The target is a bacterial response regulator.

Target sequence: MSTVYSVLIVDDDADDREIIRDAFQANYNSTDFIFIENGEKLMEYLENCETLPALIMLDLNMPGKDGREALKELKMHSDFRQIPTIVFTTSSSNKDRQMSYDLGANCFITKPDTFNKLVEITRSIGKLWLSSN

Starting binder sequence: SLTFEELLEAFQTLAGFLTLQDLPYLYEALQTQFGKMVAAAKRNGEEDAEITKKHIKEMEKAEEELKVKLANQ

Structure prediction before any mutation:
């Protein structure tokens, strides 16, 4: 039975979700990418999924339950805290960076300004957090 | 399959997009992934596991050098 890896892309901006998926797919064409538009939908998805995702890409700035609240809830949950979580956001503030790590994020990355950089970043993320032996 | 050279390149590439504050967390990810590769190599032969341990030591040295470079920016 083959294992299907899924990556959640949690971001309220539809263009950003699509661009992040497209960058990942340059190197990870067989991975499932699931779009989540806010923190409430993230928690709903995780509570109902059959198989936990291999990785969460989480933006901080979202309407409703924002990414900071979602990160805290995610990492307080005994079943979900183990999921590698990359904060991937427009913020470059040291406060957001430190808070994200204090809450349990595995990495904090400010969104790059070109698609080529995004391909490099997503390729590296895949080798560090998606690869299994 | 993932090679140690590919993993080291991935670490170095991603570190280039990050700050000094991020490096301990990135290094933790590197060590975890190397640990998985050591376990896989051990299942294939003890000599492969020994080579993998040498690569971990080389990568720890490379990470320390990167920390110094970022602290000087």
């Amino acid at each position: 039975m083959s294992t299907v890896y899924s990556v959640l892309i949690v971001d309220d901006d539809a263009d950003d979700r699509e661009i992040i998926r497209d960058a990942f797919q340059a190197n990870y064409n067989s991975t499932d990418f699931i779009f989540i538009e806010n923190g409430e939908k993230l928690m709903e998805y995780l509570e109902n999924c059959e198989t936990l995702p291999a990785l969460i890409m989480l933006d901080l700035n979202m309407p409703g339950k924002d990414g900071r609240e979602a990160l805290k809830e995610l990492k307080m949950h005994s079943d979900f805290r183990q999921i590698p979580t990359i904060v991937f956001t427009t913020s470059s503030s040291n406060k957001d960076r430190q808070m994200s790590y204090d809450l349990g994020a595995n990495c904090f990355i400010t969104k790059p300004d070109t698609f080529n950089k995004l391909v490099e970043i997503t390729r590296s993320i895949g080798k560090l957090w998606l690869s299994s032996n | 399959s993932l090679t140690f050279e590919e993993l080291l390149e991935a670490f170095q590439t991603l570190a280039g997009f990050l700050t000094l504050q991020d490096l301990p967390y990135l290094y933790e990810a590197l060590q975890t992934q190397f640990g998985k590769m050591v376990a896989a190599a051990k299942r294939n032969g003890e000599e492969d596991a020994e080579i993998t341990k040498k690569h971990i030591k080389e990568m720890e040295k490379a990470e320390e050098e990167l920390k110094v470079k970022l602290a000087n920016q």

Every structure and binding outcome here is a computed prediction, not a measurement.

Step 1. What is the verdict on the binder mutations F11M and L14E?

Result: Highly detrimental to predicted binding, compared with the starting design, our first reference. In the binder's first helix, L14 sits against the target's I109, I121, S124 and W129, while F11 grazes target L128. The variant cannot be placed reliably on the target. Burying a charge in that largely hydrophobic patch is the likely problem, though the two mutations are not separated.

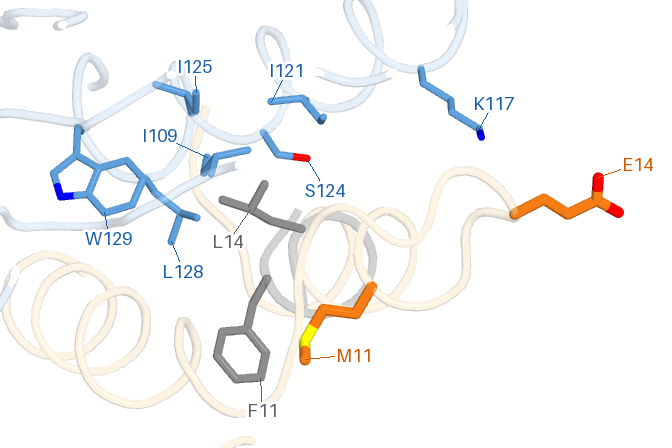
L14E and F11M overlaid on the reference pose near target I109, I121, L128 and W129, with old side chains gray, new ones orange and target residues blue. Here and below, any dashes link polar atoms that lie close in one sampled model; the description keeps to bonds found in a majority of the models.

Step 2. With L7E and L26F, is binding tightened or loosened?

Result: Greatly loosened, by prediction. L7 in the first helix rests on target L128, and L26 in the second brushes target L128 and W129. No dependable binding arrangement emerges for the variant. A charge beside leucine, crowding by the larger ring, or both could be responsible.

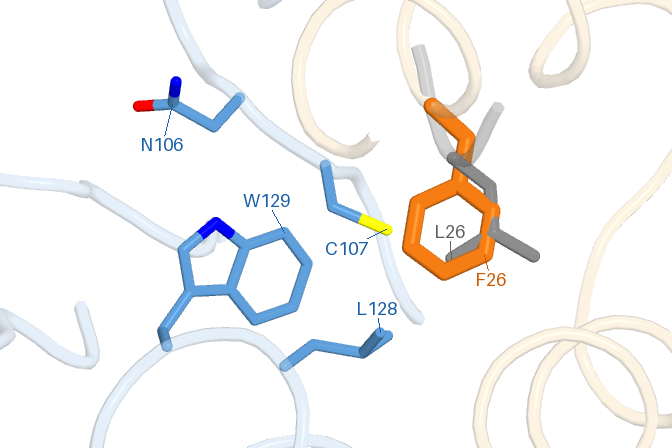
L26F beside target N106, C107, L128 and W129.

Step 3. Which bin does Q21E belong in: stronger binder, weaker binder or no change?

Result: No real change is predicted. Q21, in the second helix, lies against target R97 and hydrogen-bonds to Q98. Glutamate only skims target R97 and Y101, which suggests that the hydrogen bond is dispensable. The reference keeps Q21.

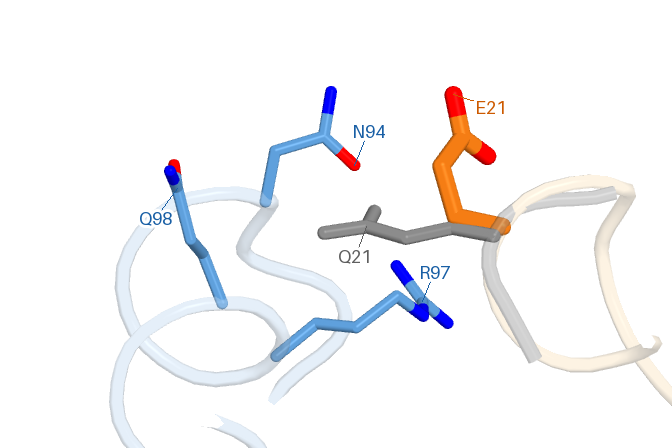
Q21E with target N94, R97 and Q98.

Step 4. Do T19V and E28K leave binding better or worse than the reference?

Result: Better, as modelled, and both mutations enter the new reference. In the binder's loop, T19 hardly reaches target R97, whereas valine settles against it, plausibly along the arginine's hydrocarbon stem. Position 28, in the second helix, makes no lasting target contact before or after. Neither mutation can take the credit alone.

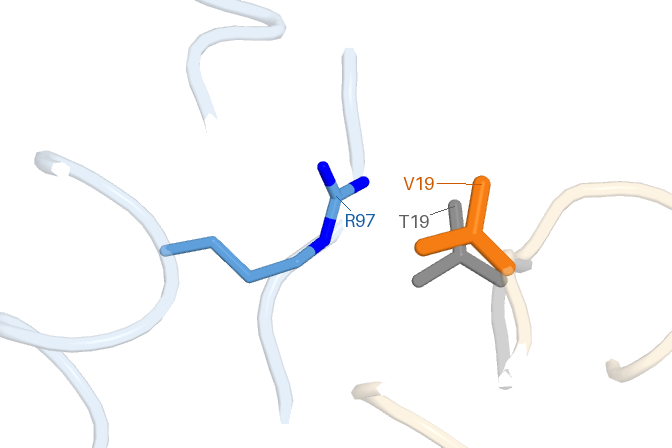
T19V next to target R97.

Step 5. Is E9I deleterious to binding?

Result: Yes, it is predicted to be. E9 in the first helix lightly touches target R123, and isoleucine finds no stable partner. Binder E6 also leaves target K127, and binder Q33 loses its hydrogen bond to the backbone of target S131. A polar residue may suit this edge of the interface better.

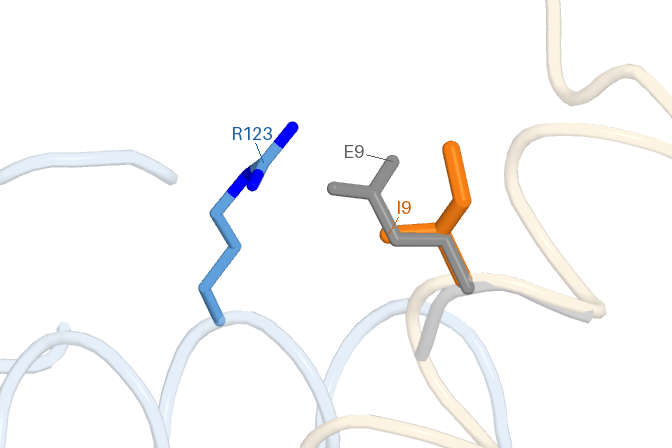
E9I near target R123.

Step 6. What verdict would you give A10L?

Result: Unfavourable; computed binding drops steeply. A10 in the first helix nestles against target S124 and K127. Leucine also reaches L128, but binder L2, E6 and L7 lose their respective contacts with target S131, K127 and L128. The extra bulk probably pushes the start of the helix away.

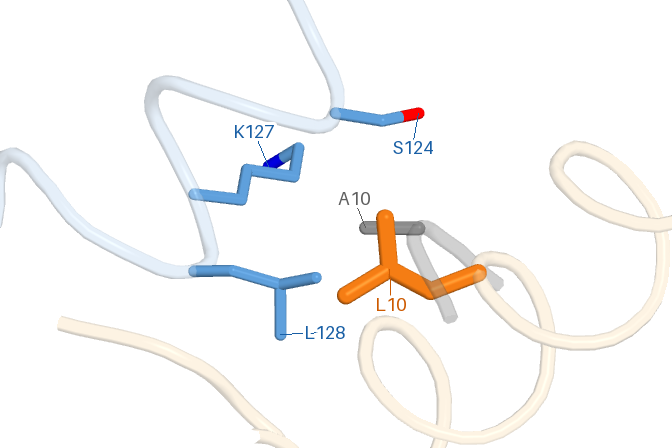
A10L among target S124, K127 and L128.

Step 7. What is the verdict on L2H with F11W?

Result: Neutral in the prediction, so the reference stands. Near the binder's N terminus, histidine gives up the contacts of L2 with target K127 and S131. Tryptophan leans more fully on target L128 than F11 does, and binder E6 forms a salt bridge with target K127. Gains and losses may cancel.

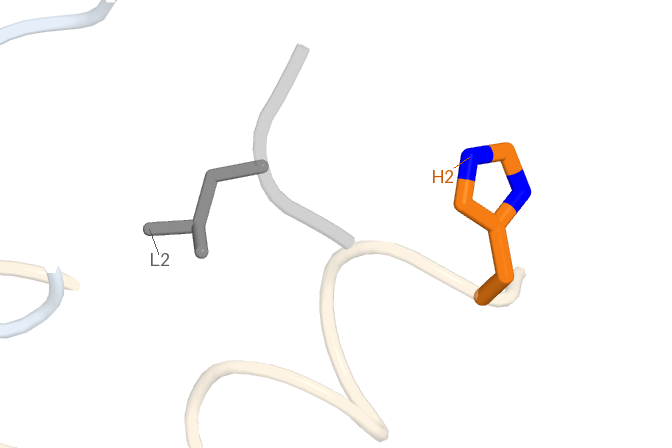
L2H, with the earlier binder overlaid on the new pose and no target residue close enough to draw.

Step 8. Does Y25H tighten or loosen binding?

Result: Seemingly neither, as computed. Tyrosine and histidine at this second-helix position both lie against target Y101, so either flat ring appears to serve. The mutation is not carried forward.

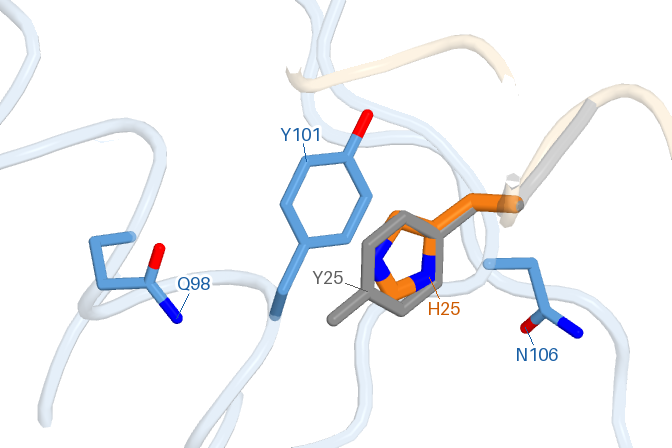
Y25H with target Q98, Y101 and N106.

Step 9. Do F17W and A29M give a stronger binder, a weaker binder or no change?

Result: A much weaker binder is predicted. F17 in the first helix contacts target K117, E120 and I121, and tryptophan trades E120 for P112. In the second helix, methionine keeps the contact of A29 with target W129 and adds L128. Binder E6 and L7 lose their hold on target K127 and L128, suggesting that one or both larger side chains disturb the fit.

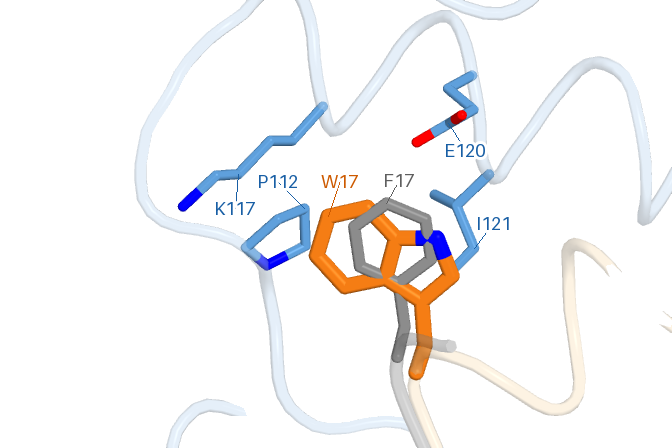
F17W among target P112, K117, E120 and I121.

Step 10. Is binding better or worse than the reference with E6W and Q33I?

Result: Far worse, in the model. Tryptophan still meets target K127 but lacks the complementary charge of E6. In the second helix, isoleucine touches target L128 and S132, yet its side chain cannot replace glutamine's hydrogen bond to the S131 backbone. Losing either polar group could explain the drop.

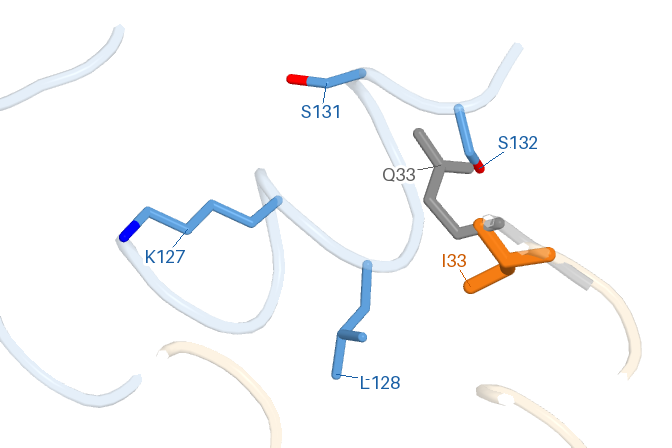
Q33I beside target K127, L128, S131 and S132.

Step 11. Are E9Q and V19T together deleterious?

Result: No, the pair is predicted to be neutral, and the reference is unchanged. Glutamine drops the faint contact with target R123, and threonine returns to skimming target R97. This casts doubt on V19 as the sole source of the gain in step 4, although E9Q might be compensating.

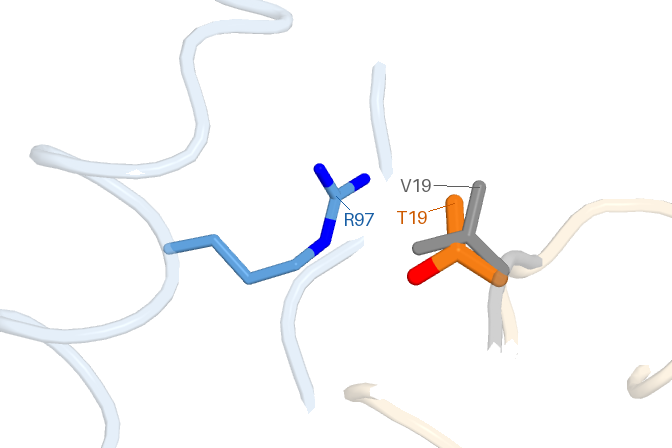
V19T next to target R97.

Step 12. How would you judge A10T?

Result: Very unfavourable; expected binding falls sharply. Threonine keeps target S124 but swaps K127 for L128, and binder L2, E6 and L7 shed the same contacts as with A10L. Even a modest, branched enlargement seems too much here.

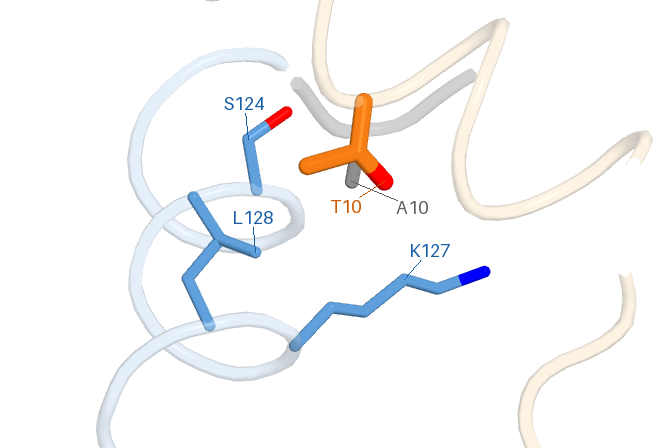
A10T among target S124, K127 and L128.

Step 13. What is the verdict on D22V with Y25V?

Result: Severely detrimental, by prediction. D22 in the second helix forms a salt bridge with target R97 and a hydrogen bond with target Y101, the ring on which binder Y25 also rests. The variant has no trustworthy placement on the target. Valines supply neither those polar bonds nor a ring, but which loss matters more is unresolved.

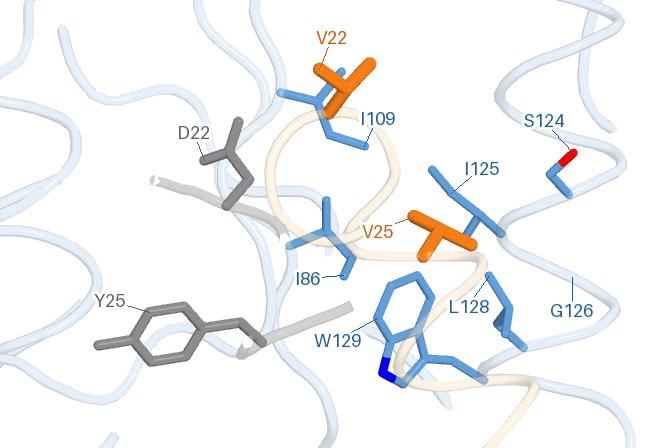
D22V and Y25V overlaid on the reference pose, with target residues including I109, I125, L128 and W129.

Step 14. With A10I and Q21M, is binding tightened or loosened?

Result: Much loosened, by the look of the model. Methionine lies along target N94, R97 and Q98 without glutamine's hydrogen bond. Isoleucine adds target L128, while binder L2, E6 and L7 again lose contacts. The single mutations at position 10 make A10I the likelier cause.

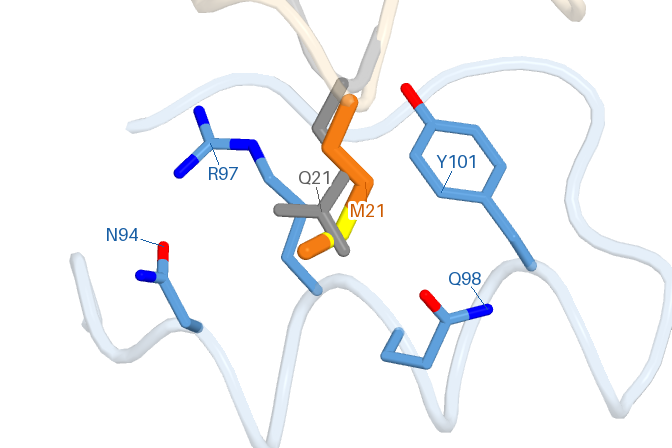
Q21M with target N94, R97, Q98 and Y101.

Step 15. Would you sort L30H under stronger binder, weaker binder or no change?

Result: Weaker binder, by a wide computed margin. L30 in the second helix only grazes target L128. Histidine presses on both L128 and W129, and binder L7 loses its contact with target L128. A polar ring probably fits poorly in this hydrophobic neighbourhood.

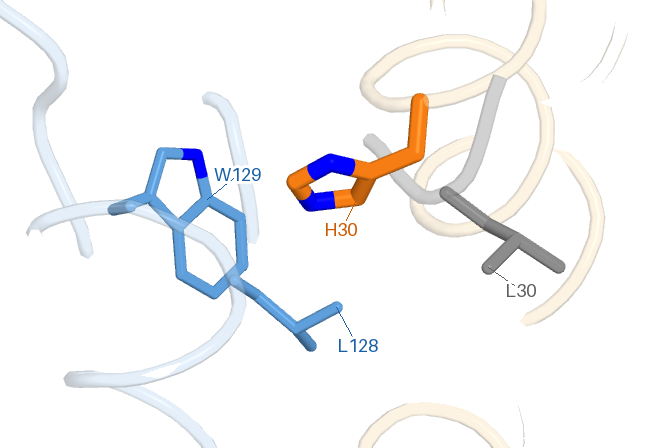
L30H beside target L128 and W129.

Step 16. Do L14F and L30V leave binding better or worse?

Result: Neither; predicted binding is about equal, and the reference stays. Phenylalanine keeps target I109, I121 and W129 and adds C107, S124, I125 and L128, while valine, like L30, just brushes target L128. Binder L7, L18 and Q33 lose contacts, perhaps offsetting the ring's wider reach.

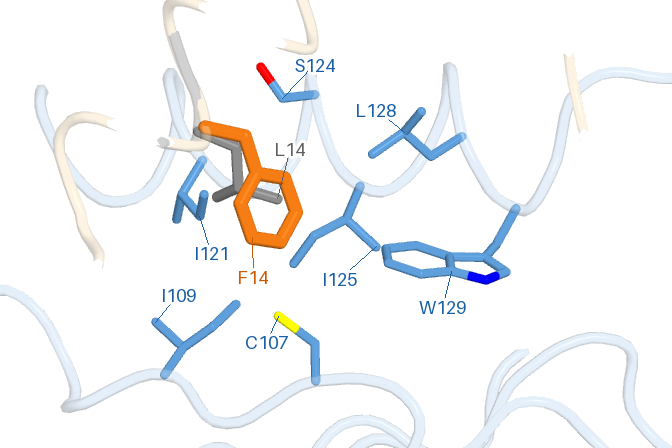
L14F among target C107, I109, I121, I125 and W129.

Step 17. Is E63F deleterious to binding?

Result: No; it is predicted to be advantageous, and it joins the reference. Position 63 lies in the binder's third helix, where neither side chain holds a steady contact with the target. The contacts do not explain this gain.

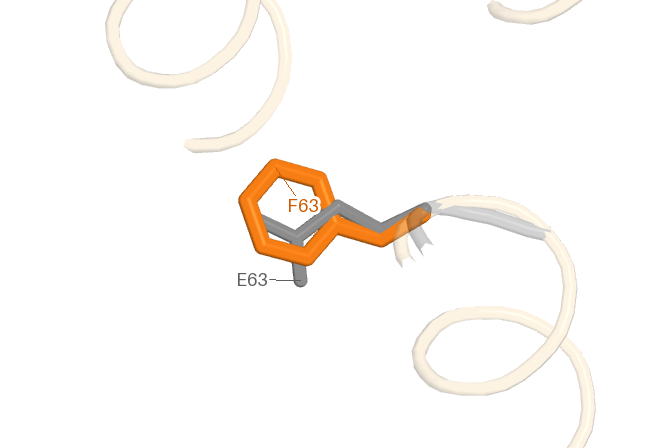
E63F, with no target residue close enough to draw.

The best design overall carries T19V, E28K and E63F. It is predicted to bind far better than the starting design, with a confidently modelled interface.

Final binder sequence: SLTFEELLEAFQTLAGFLVLQDLPYLYKALQTQFGKMVAAAKRNGEEDAEITKKHIKEMEKAFEELKVKLANQ

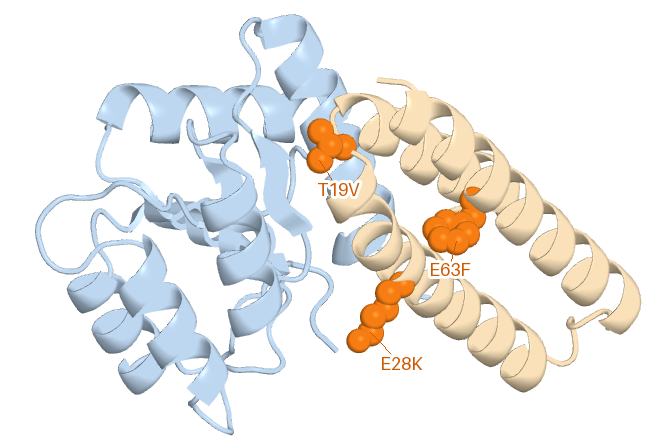
The whole final complex, with the target pale blue, the binder pale orange and the side chains changed from the start as orange spheres.

What does this target want from a binder? The predictions favor a hydrophobic centre, with leucine or possibly phenylalanine at binder position 14 against target I109, I121 and W129, supported by binder L7, F17, L18 and A29. At binder position 10, facing target S124 and K127, they prefer alanine to every larger residue tried.

Around that centre, they favor keeping binder D22 for its polar bonds to target R97 and Y101, a ring at binder position 25, binder E6 beside target K127, and binder Q33 as a hydrogen-bond partner for the target's S131 backbone. Binder position 21 appears more forgiving. V19 with K28, and F63, are worth keeping, though of these only V19 steadily touches the target.

The predictions argue against charged or polar residues at binder positions 7, 14 and 30, isoleucine at 9, and enlarging 17 and 29 together, bearing in mind that the evidence for 6, 7, 14, 22 and 33 also comes from paired mutations. Above all, they discourage extra bulk that gains contacts locally while dislodging the start of the binder's first helix.